# Editing a nanobody against SR1P

The target was the GapA-binding peptide SR1P, from Bacillales.

Target sequence: MAKHDNVTSIQALQTWKAIPEQHREKLVRNVFCGKCGGAVEIVDYSIKKEKHGLLLRGKCRTCSGPVARVVENE

Starting nanobody, numbered sequentially along the chain: QLQLVESGGGLVQAGGSMRLSCAASGSLSYYYDGWHRQAPGKQRELVAAIFDDETYYDDSVKGRFTISRDNTKNTVYLQMNSLKVEDTAVYYCARVDLGYYNLAYWGQGTQVTVSS

In silico complex, binder last:
Amino acid sequence: MAKHDNVTSIQALQTWKAIPEQHREKLVRNVFCGKCGGAVEIVDYSIKKEKHGLLLRGKCRTCSGPVARVVENE
Amino acid sequence: QLQLVESGGGLVQAGGSMRLSCAASGSLSYYYDGWHRQAPGKQRELVAAIFDDETYYDDSVKGRFTISRDNTKNTVYLQMNSLKVEDTAVYYCARVDLGYYNLAYWGQGTQVTVSS
Repeated sequence: MAKHDNVTSIQALQTWKAIPEQHREKLVRNVFCGKCGGAVEIVDYSIKKEKHGLLLRGKCRTCSGPVARVVENE
Repeated sequence: QLQLVESGGGLVQAGGSMRLSCAASGSLSYYYDGWHRQAPGKQRELVAAIFDDETYYDDSVKGRFTISRDNTKNTVYLQMNSLKVEDTAVYYCARVDLGYYNLAYWGQGTQVTVSS
């Protein structure tokens, strides 16, 4: 995907880092990639605070295709 | 349940244009849409995708295809210009739910045939 927002806000980053590391690792490795047709690891991602949680937007580790997911508020 | 229905496919001469439509019924809070295609004997490939104001295009279609979305009609379009025989395929729309399950929803597909 084309660049949408280069800046991860301090608040979005703080919210993300508050999630335990091992949980974050599971979340980033379970992202749907349309090019690969299955779950992949997201890399080079930005983090944006959204109404229902955090939006991670980046690239598939395997094919560099565009991928995204929302990490919802608990 | 989310349902996707493609339309607009058919036969077109090389160099021609065609617009595909994908009407969605149902709603999701966060999602992105994509068009994929599968030519005979080949794997399904992502052609174009749209999320908010950002678009992605496979190199083989850049400058010729345009993806767009009409949120009031819950419909996604693929405008295909300067069509080539190599664009012949079944075209599928997909909507990817970005939430908890991160699931993809697929339409049944529409055939596009480009003749020389």

All structures and outcomes here were computed rather than measured, so real binding may differ.

## 1. Phe51 to Gln

The predicted effect of changing Phe51 to Gln, in the nanobody's CDR2 loop, was negative for binding. An aromatic ring gave way to a polar amide, but neither version could be placed reliably on the target, so contacts could not tell us why. The starting design remained the parent sequence, meaning the best design so far.

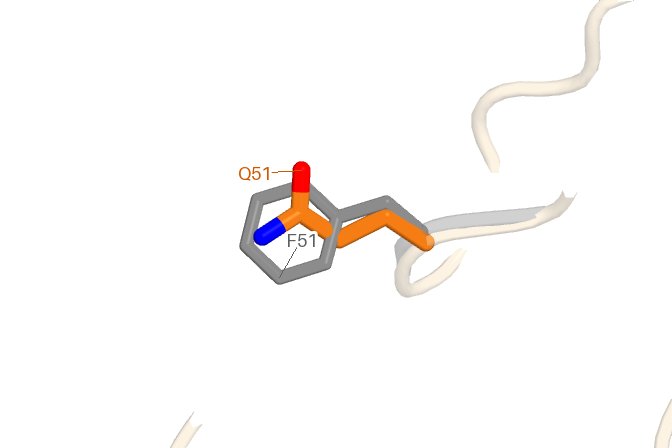
Phe51 to Gln, with the old binder laid onto the new pose and no target residue close enough to draw; close-ups show old side chains gray, new ones orange and target residues blue. In every panel, a dashed line is a polar contact in that particular model; some don't hold up in repeat predictions, and the text doesn't count them.

## 2. Tyr32 to Phe

This candidate tried Tyr32 to Phe in CDR1, and modelled binding held about steady. The edit removed only a hydroxyl group, and the nanobody's position on the target stayed uncertain. It was not carried forward.

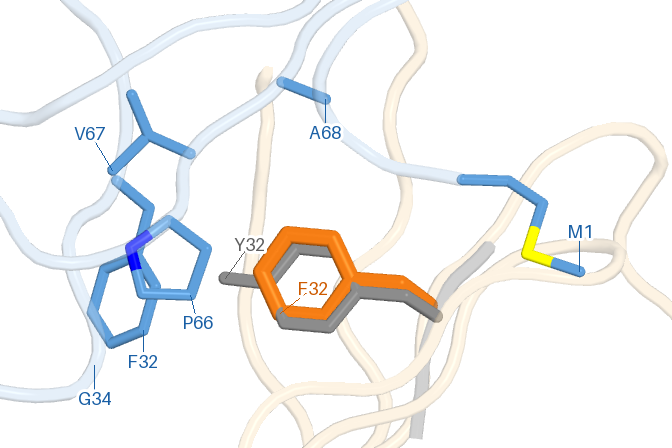
Tyr32 to Phe, with target residues including Phe32, Gly34 and Pro66.

## 3. Ala104 to Pro

After Ala104 to Pro in CDR3, the nanobody was predicted to bind far more tightly. Now we had a credible pose, with the proline resting against the target's Phe32. Proline pairs well with aromatic rings and restricts its own backbone, so it may have both supplied a contact and steadied the loop. This candidate became the parent sequence.

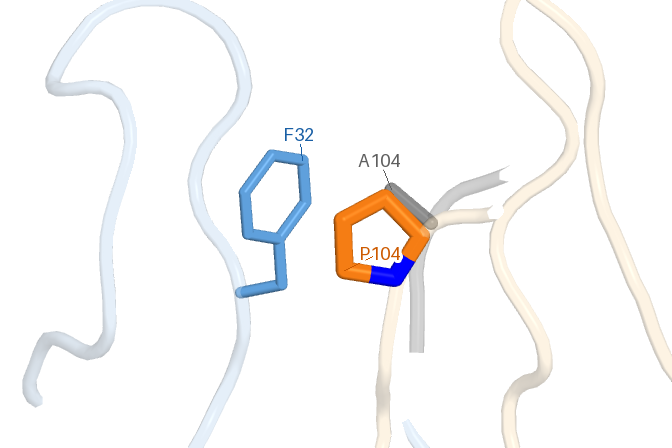
Ala104 to Pro, with the target's Phe32.

## 4. Asn102 to Met

With Asn102 to Met in CDR3, predicted binding weakened sharply. Asparagine had lain against the target's Val31 and Arg69 and hydrogen-bonded to its backbone at Phe32 and Ala68. Methionine still packed there, but lost those bonds, which probably mattered more. Elsewhere, the nanobody's His36 traded packing on target Gly34 for a hydrogen bond to its backbone. The edit was dropped.

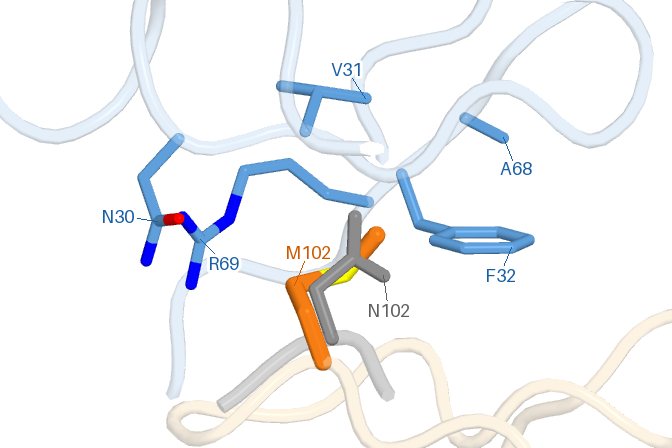
Asn102 to Met, with the target's Val31, Phe32, Ala68 and Arg69.

## 5. Asn102 to Gly

Once Asn102 was changed to Gly, the modelled interaction was severely undermined. Removing the side chain took away its packing and hydrogen bonds, and the pose became uncertain again. Taken with the methionine result, this suggested that the amide anchored CDR3 to the target's backbone. Asn102 stayed.

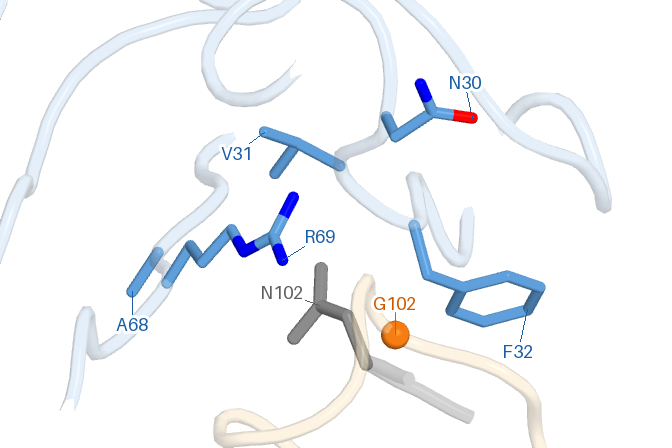
Asn102 to Gly, with the target's Asn30, Val31, Phe32, Ala68 and Arg69.

## 6. Asp52 to Tyr, Glu54 to Gly and Tyr100 to Pro

The combined effect of Asp52 to Tyr and Glu54 to Gly in CDR2, with Tyr100 to Pro in CDR3, was positive for predicted binding. Asp52 had only grazed the target's Arg57, whereas tyrosine lay against target Lys48 and Leu55. Pro100 kept a backbone hydrogen bond to target Arg69 and added packing against Glu72.

Notice what happened at the target's Arg57: it lost its salt bridge with the nanobody's Glu54, but the neighbouring Asp53 took over. The nanobody's Phe51 also moved from target Leu55 to Pro66, while its Gly99 lost a hydrogen bond to target Arg69 and its Asn102 came off target Val31. All three edits entered the parent sequence, though none could be credited alone.

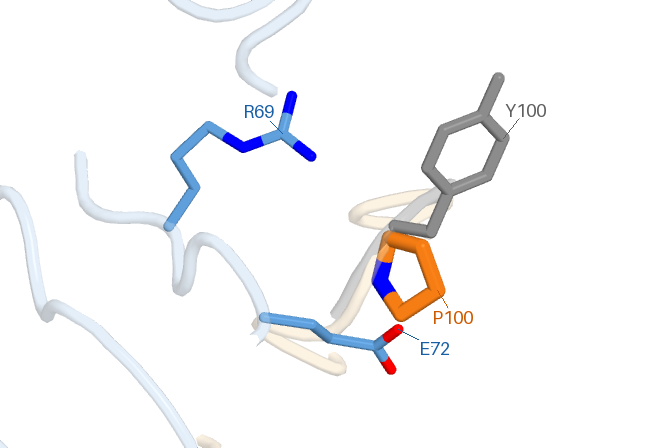
Tyr100 to Pro, with the target's Arg69 and Glu72.

## 7. Tyr32 to Met, Phe51 to Leu and Gly99 to Leu

Next came Tyr32 to Met, Phe51 to Leu and Gly99 to Leu, one in each CDR, and modelled binding dropped steeply. Met32 settled against target Ala68, and Leu99 against target Val70 and Glu72, where their predecessors had made only glancing contacts. But Leu51 lost the ring's contact with target Arg57, and Pro100 came off target Glu72. The new packing apparently could not compensate, and all three edits were discarded.

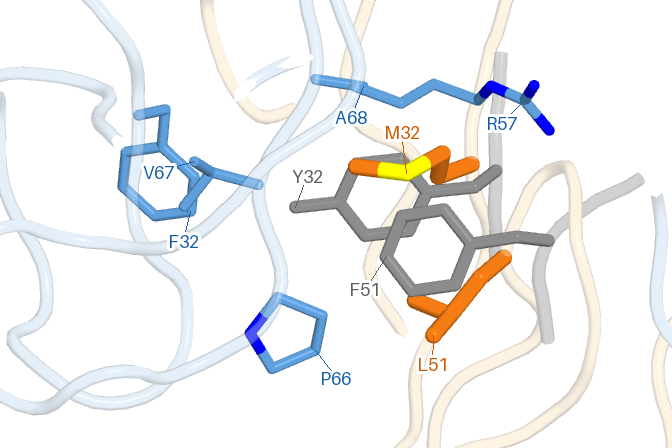
Phe51 to Leu and Tyr32 to Met, with the target's Phe32, Arg57, Pro66 and Ala68.

## 8. Gly54 to Trp

After Gly54 to Trp, the nanobody was expected to bind much more loosely. Glycine had merely brushed target Lys3, while the indole lay against target Arg57 and Pro66. In turn, Phe51 shifted from target Pro66 to Leu55, Tyr52 lost that leucine, and Pro100 lost its hydrogen bond to target Arg69. The bulky ring seemed to displace its neighbours, and it was not kept.

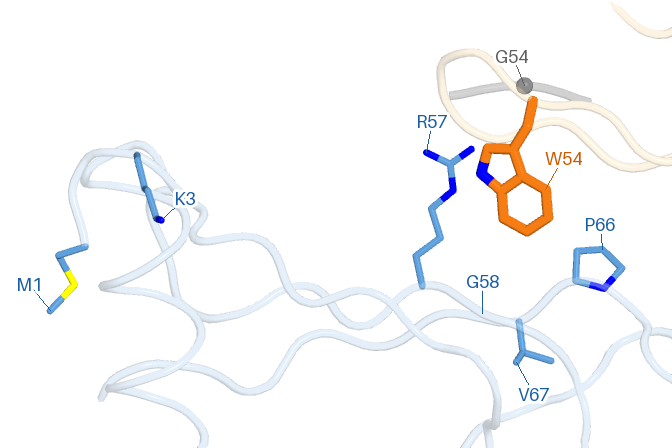
Gly54 to Trp, with target residues including Lys3, Arg57 and Pro66.

## 9. Leu103 to Arg

With Leu103 to Arg in CDR3, predicted binding improved. Neither side chain made a lasting contact with the target, so the clues lay next door: Gly99 regained its backbone hydrogen bond to target Arg69, and Asn102 gained packing against target Val31 and Arg69. The benefit may have been indirect, through the shape of the loop. This candidate became the parent sequence.

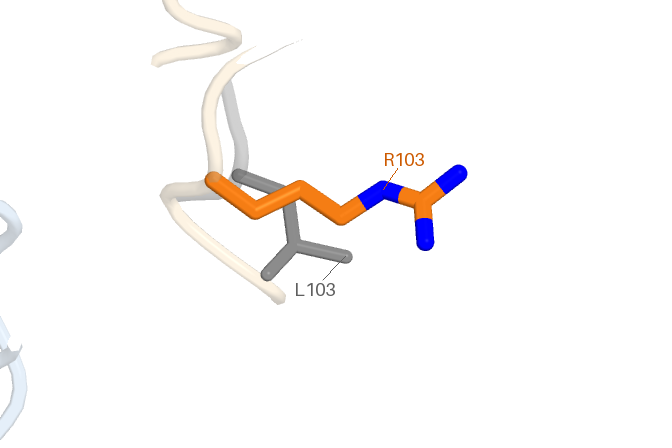
Leu103 to Arg, with no target residue near enough to draw.

## 10. Tyr32 to Met

Once Tyr32 to Met was made on its own, the computed interaction weakened. Tyrosine had skimmed the target's Phe32, Gly34 and Pro66, and methionine reached only the last. The nanobody's Tyr56 gained packing on target Lys35, but its Leu98 lost packing on target Val70. Perhaps the ring had helped support CDR3. Tyr32 stayed.

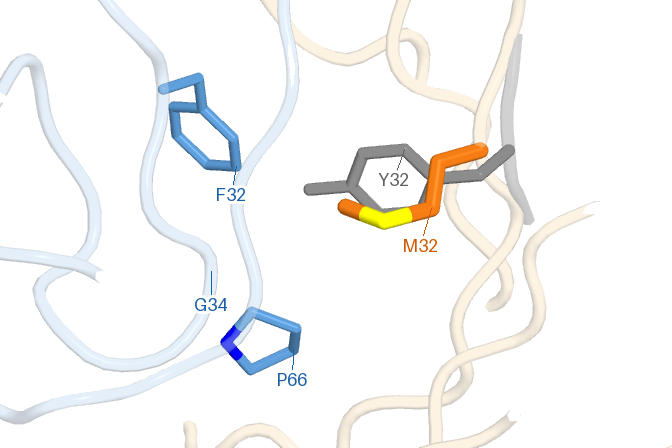
Tyr32 to Met, with the target's Phe32, Gly34 and Pro66.

## 11. Phe51 to Leu

The effect of Phe51 to Leu alone on predicted binding was negative. Phenylalanine had spanned the target's Arg57, Pro66 and Ala68, while leucine held only Pro66. Both side chains are hydrophobic, so the difference probably lay in the ring's reach and flat face. The parent sequence was unchanged.

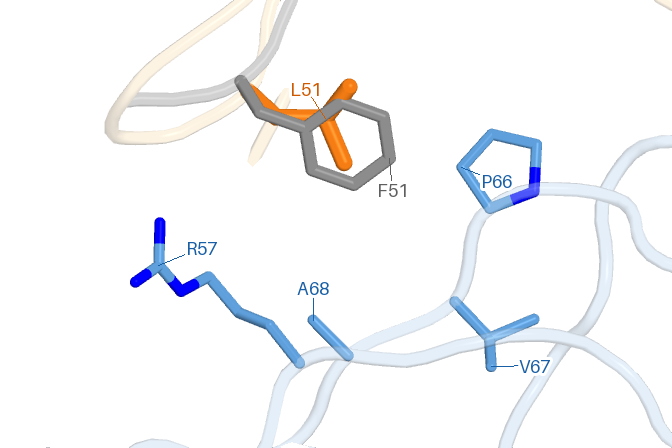
Phe51 to Leu, with the target's Arg57, Pro66, Val67 and Ala68.

## 12. Gly54 to Ile

Gly54 to Ile was tried, and modelled binding fell a long way. Glycine had no stable target contact in this parent sequence, and isoleucine only grazed target Arg57. Meanwhile Asp53 lost its salt bridge to that arginine, and Phe51 slid from target Pro66 and Ala68 to Leu55. The branched side chain may have distorted CDR2, and the edit was dropped.

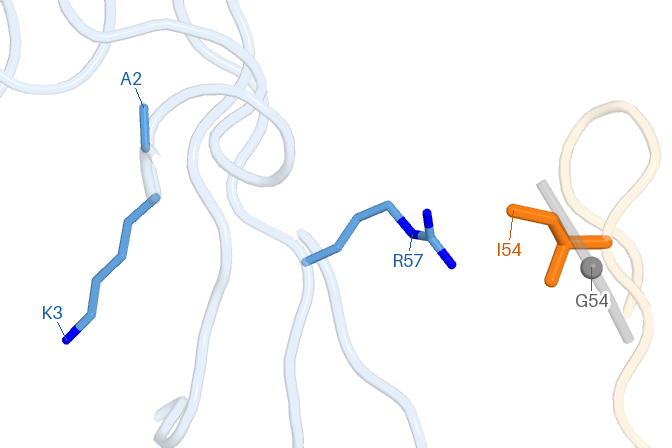
Gly54 to Ile, with the target's Ala2, Lys3 and Arg57.

## 13. Gly54 to Glu, Tyr56 to Arg and Leu98 to Val

After Gly54 to Glu and Tyr56 to Arg in CDR2, with Leu98 to Val in CDR3, the nanobody was predicted to bind far more loosely. Glu54 took the salt bridge with target Arg57 away from Asp53, and Arg56 lay against target Pro66 as tyrosine had. The shorter Val98 kept its backbone hydrogen bond with target Val70 and its packing on Ala68, but lost packing on Arg69 and Val70.

The nanobody's Phe51 also left target Pro66 for Leu55, and its Gly99 lost the bond to target Arg69. With both loops disturbed, no single edit could be blamed, and none was kept.

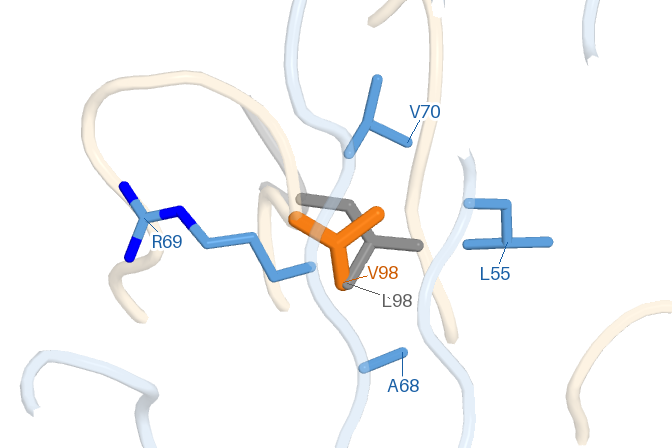
Leu98 to Val, with the target's Leu55, Ala68, Arg69 and Val70.

## 14. Gly54 to Ser

With Gly54 to Ser, predicted binding weakened. Serine added a hydrogen bond to target Arg57 where glycine had offered none, so the contacts did not explain the result. Possibly the loop needed a backbone shape that glycine adopts more easily than other residues. Glycine stayed.

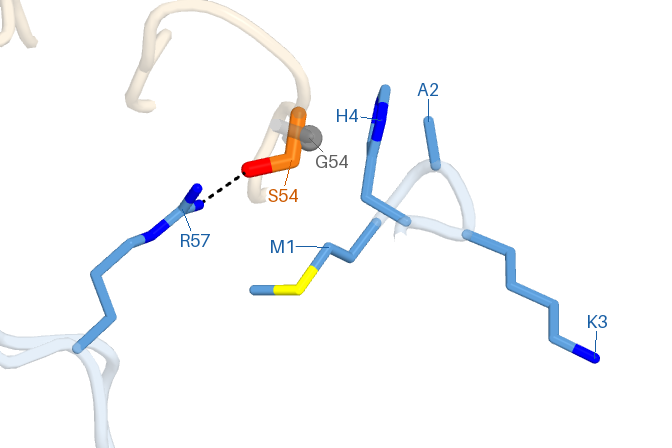
Gly54 to Ser, with target residues including Lys3, His4 and Arg57.

## 15. Leu98 to Trp

Once Leu98 was changed to Trp, the modelled interaction was badly undermined. Leucine had fitted along the target's Ala68, Arg69 and Val70, pairing backbone to backbone with Val70. Tryptophan lay against target His52 and Val70 without that bond, and the whole pose shifted.

In CDR1, Tyr31 moved onto the stretch that leucine had covered, while Tyr30 came off target Glu50, His52 and Val70. The indole was probably too large for this site, and the edit was discarded.

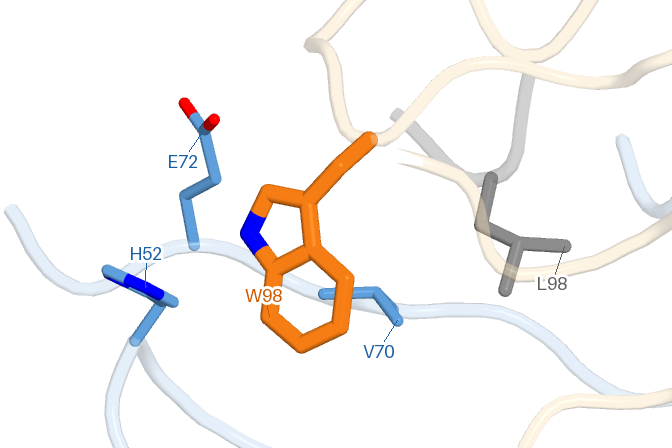
Leu98 to Trp, with the old binder laid onto the new pose and the target's His52, Val70 and Glu72.

## 16. Asp53 to Ser

The predicted effect of Asp53 to Ser, in CDR2, was weaker binding. Aspartate had formed a salt bridge with target Arg57 and a hydrogen bond to target Asn6. Serine managed only a hydrogen bond to the arginine, and Phe51 lost its packing on target Arg57 and Ala68. A neutral hydroxyl seemed a poor substitute for the negative charge, and Asp53 stayed.

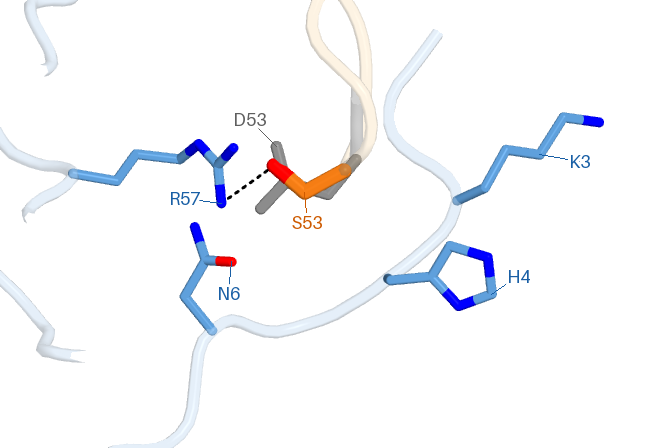
Asp53 to Ser, with the target's Lys3, His4, Asn6 and Arg57.

## 17. Gly54 to Gln

This candidate tried Gly54 to Gln, and computed binding dropped sharply. Glutamine added a hydrogen bond to target Arg57, but Asp53 lost its salt bridge there, and Phe51 left target Pro66 and Ala68 for Leu55. We saw the same losses with isoleucine, which suggested that polarity was not the issue. The edit was not kept.

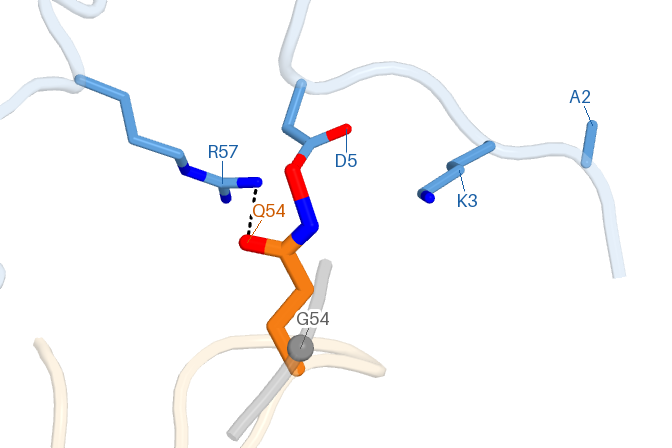
Gly54 to Gln, with the target's Ala2, Lys3, Asp5 and Arg57.

## 18. Gly54 to Tyr

After Gly54 to Tyr, the nanobody was expected to bind much more weakly. The ring found new packing against the target's Ala2 and Arg57, yet the nanobody again lost its Asp53 salt bridge, and Phe51 again traded target Pro66 and Ala68 for Leu55. The new contacts apparently cost more than they gave, and the parent sequence stood.

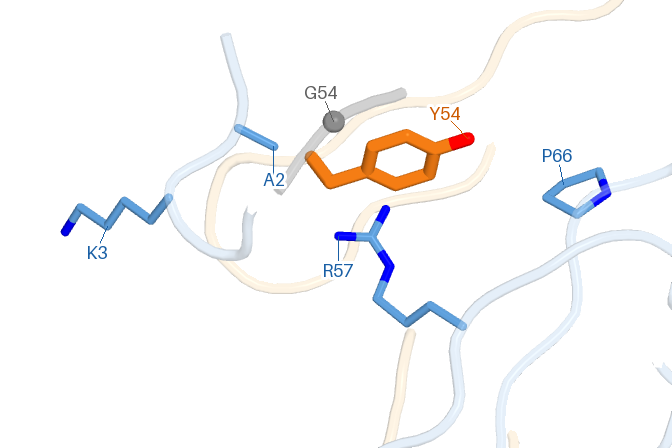
Gly54 to Tyr, with the target's Ala2, Lys3, Arg57 and Pro66.

## What the predictions favored

The best design overall was candidate 9, carrying Asp52 to Tyr, Glu54 to Gly, Tyr100 to Pro, Leu103 to Arg and Ala104 to Pro. Its predicted binding was far better than the starting design's, although confidence in its interface was only moderate.

Final sequence: QLQLVESGGGLVQAGGSMRLSCAASGSLSYYYDGWHRQAPGKQRELVAAIFYDGTYYDDSVKGRFTISRDNTKNTVYLQMNSLKVEDTAVYYCARVDLGPYNRPYWGQGTQVTVSS

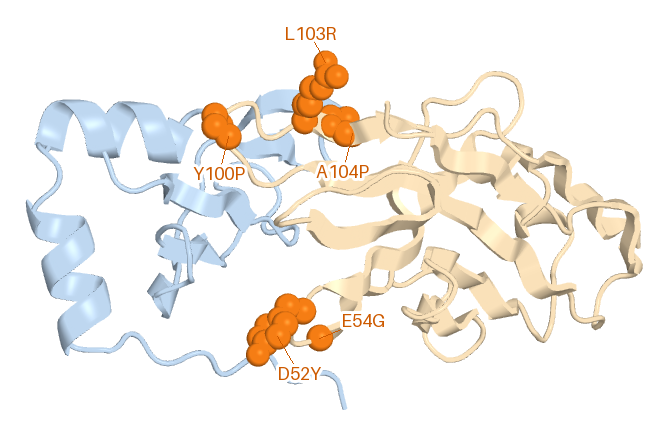
The final complex, with the target pale blue, the nanobody pale orange and side chains that differ from the start as orange spheres.

So what did this target want? In CDR3, the predictions favored a close fit to the target strand from Ala68 to Val70: a medium-sized hydrophobic leucine at 98, backbone hydrogen bonds from positions 98 to 100, and an asparagine amide at 102 to reach the target's backbone. They also favored proline at 104 against target Phe32, and arginine over leucine at 103, despite its lack of steady contact.

In CDR2, they favored an aromatic ring at 51, a negative charge at 53 facing target Arg57, and glycine at 54. Tyr52 and Pro100 arrived in a group, so their separate worth remained unknown. In CDR1, tyrosine did better than methionine at 32. The nanobody's Tyr30, Tyr56 and Val96, with framework His36 and Leu46, completed the interface but were never edited alone.

The things to avoid, according to these predictions, were losing the amide at 102, the ring at 51 or the charge at 53, putting a bulky ring at 98, and adding a side chain at 54, where even serine did harm. A new contact was a poor bargain when it pushed these neighbours out of theirs.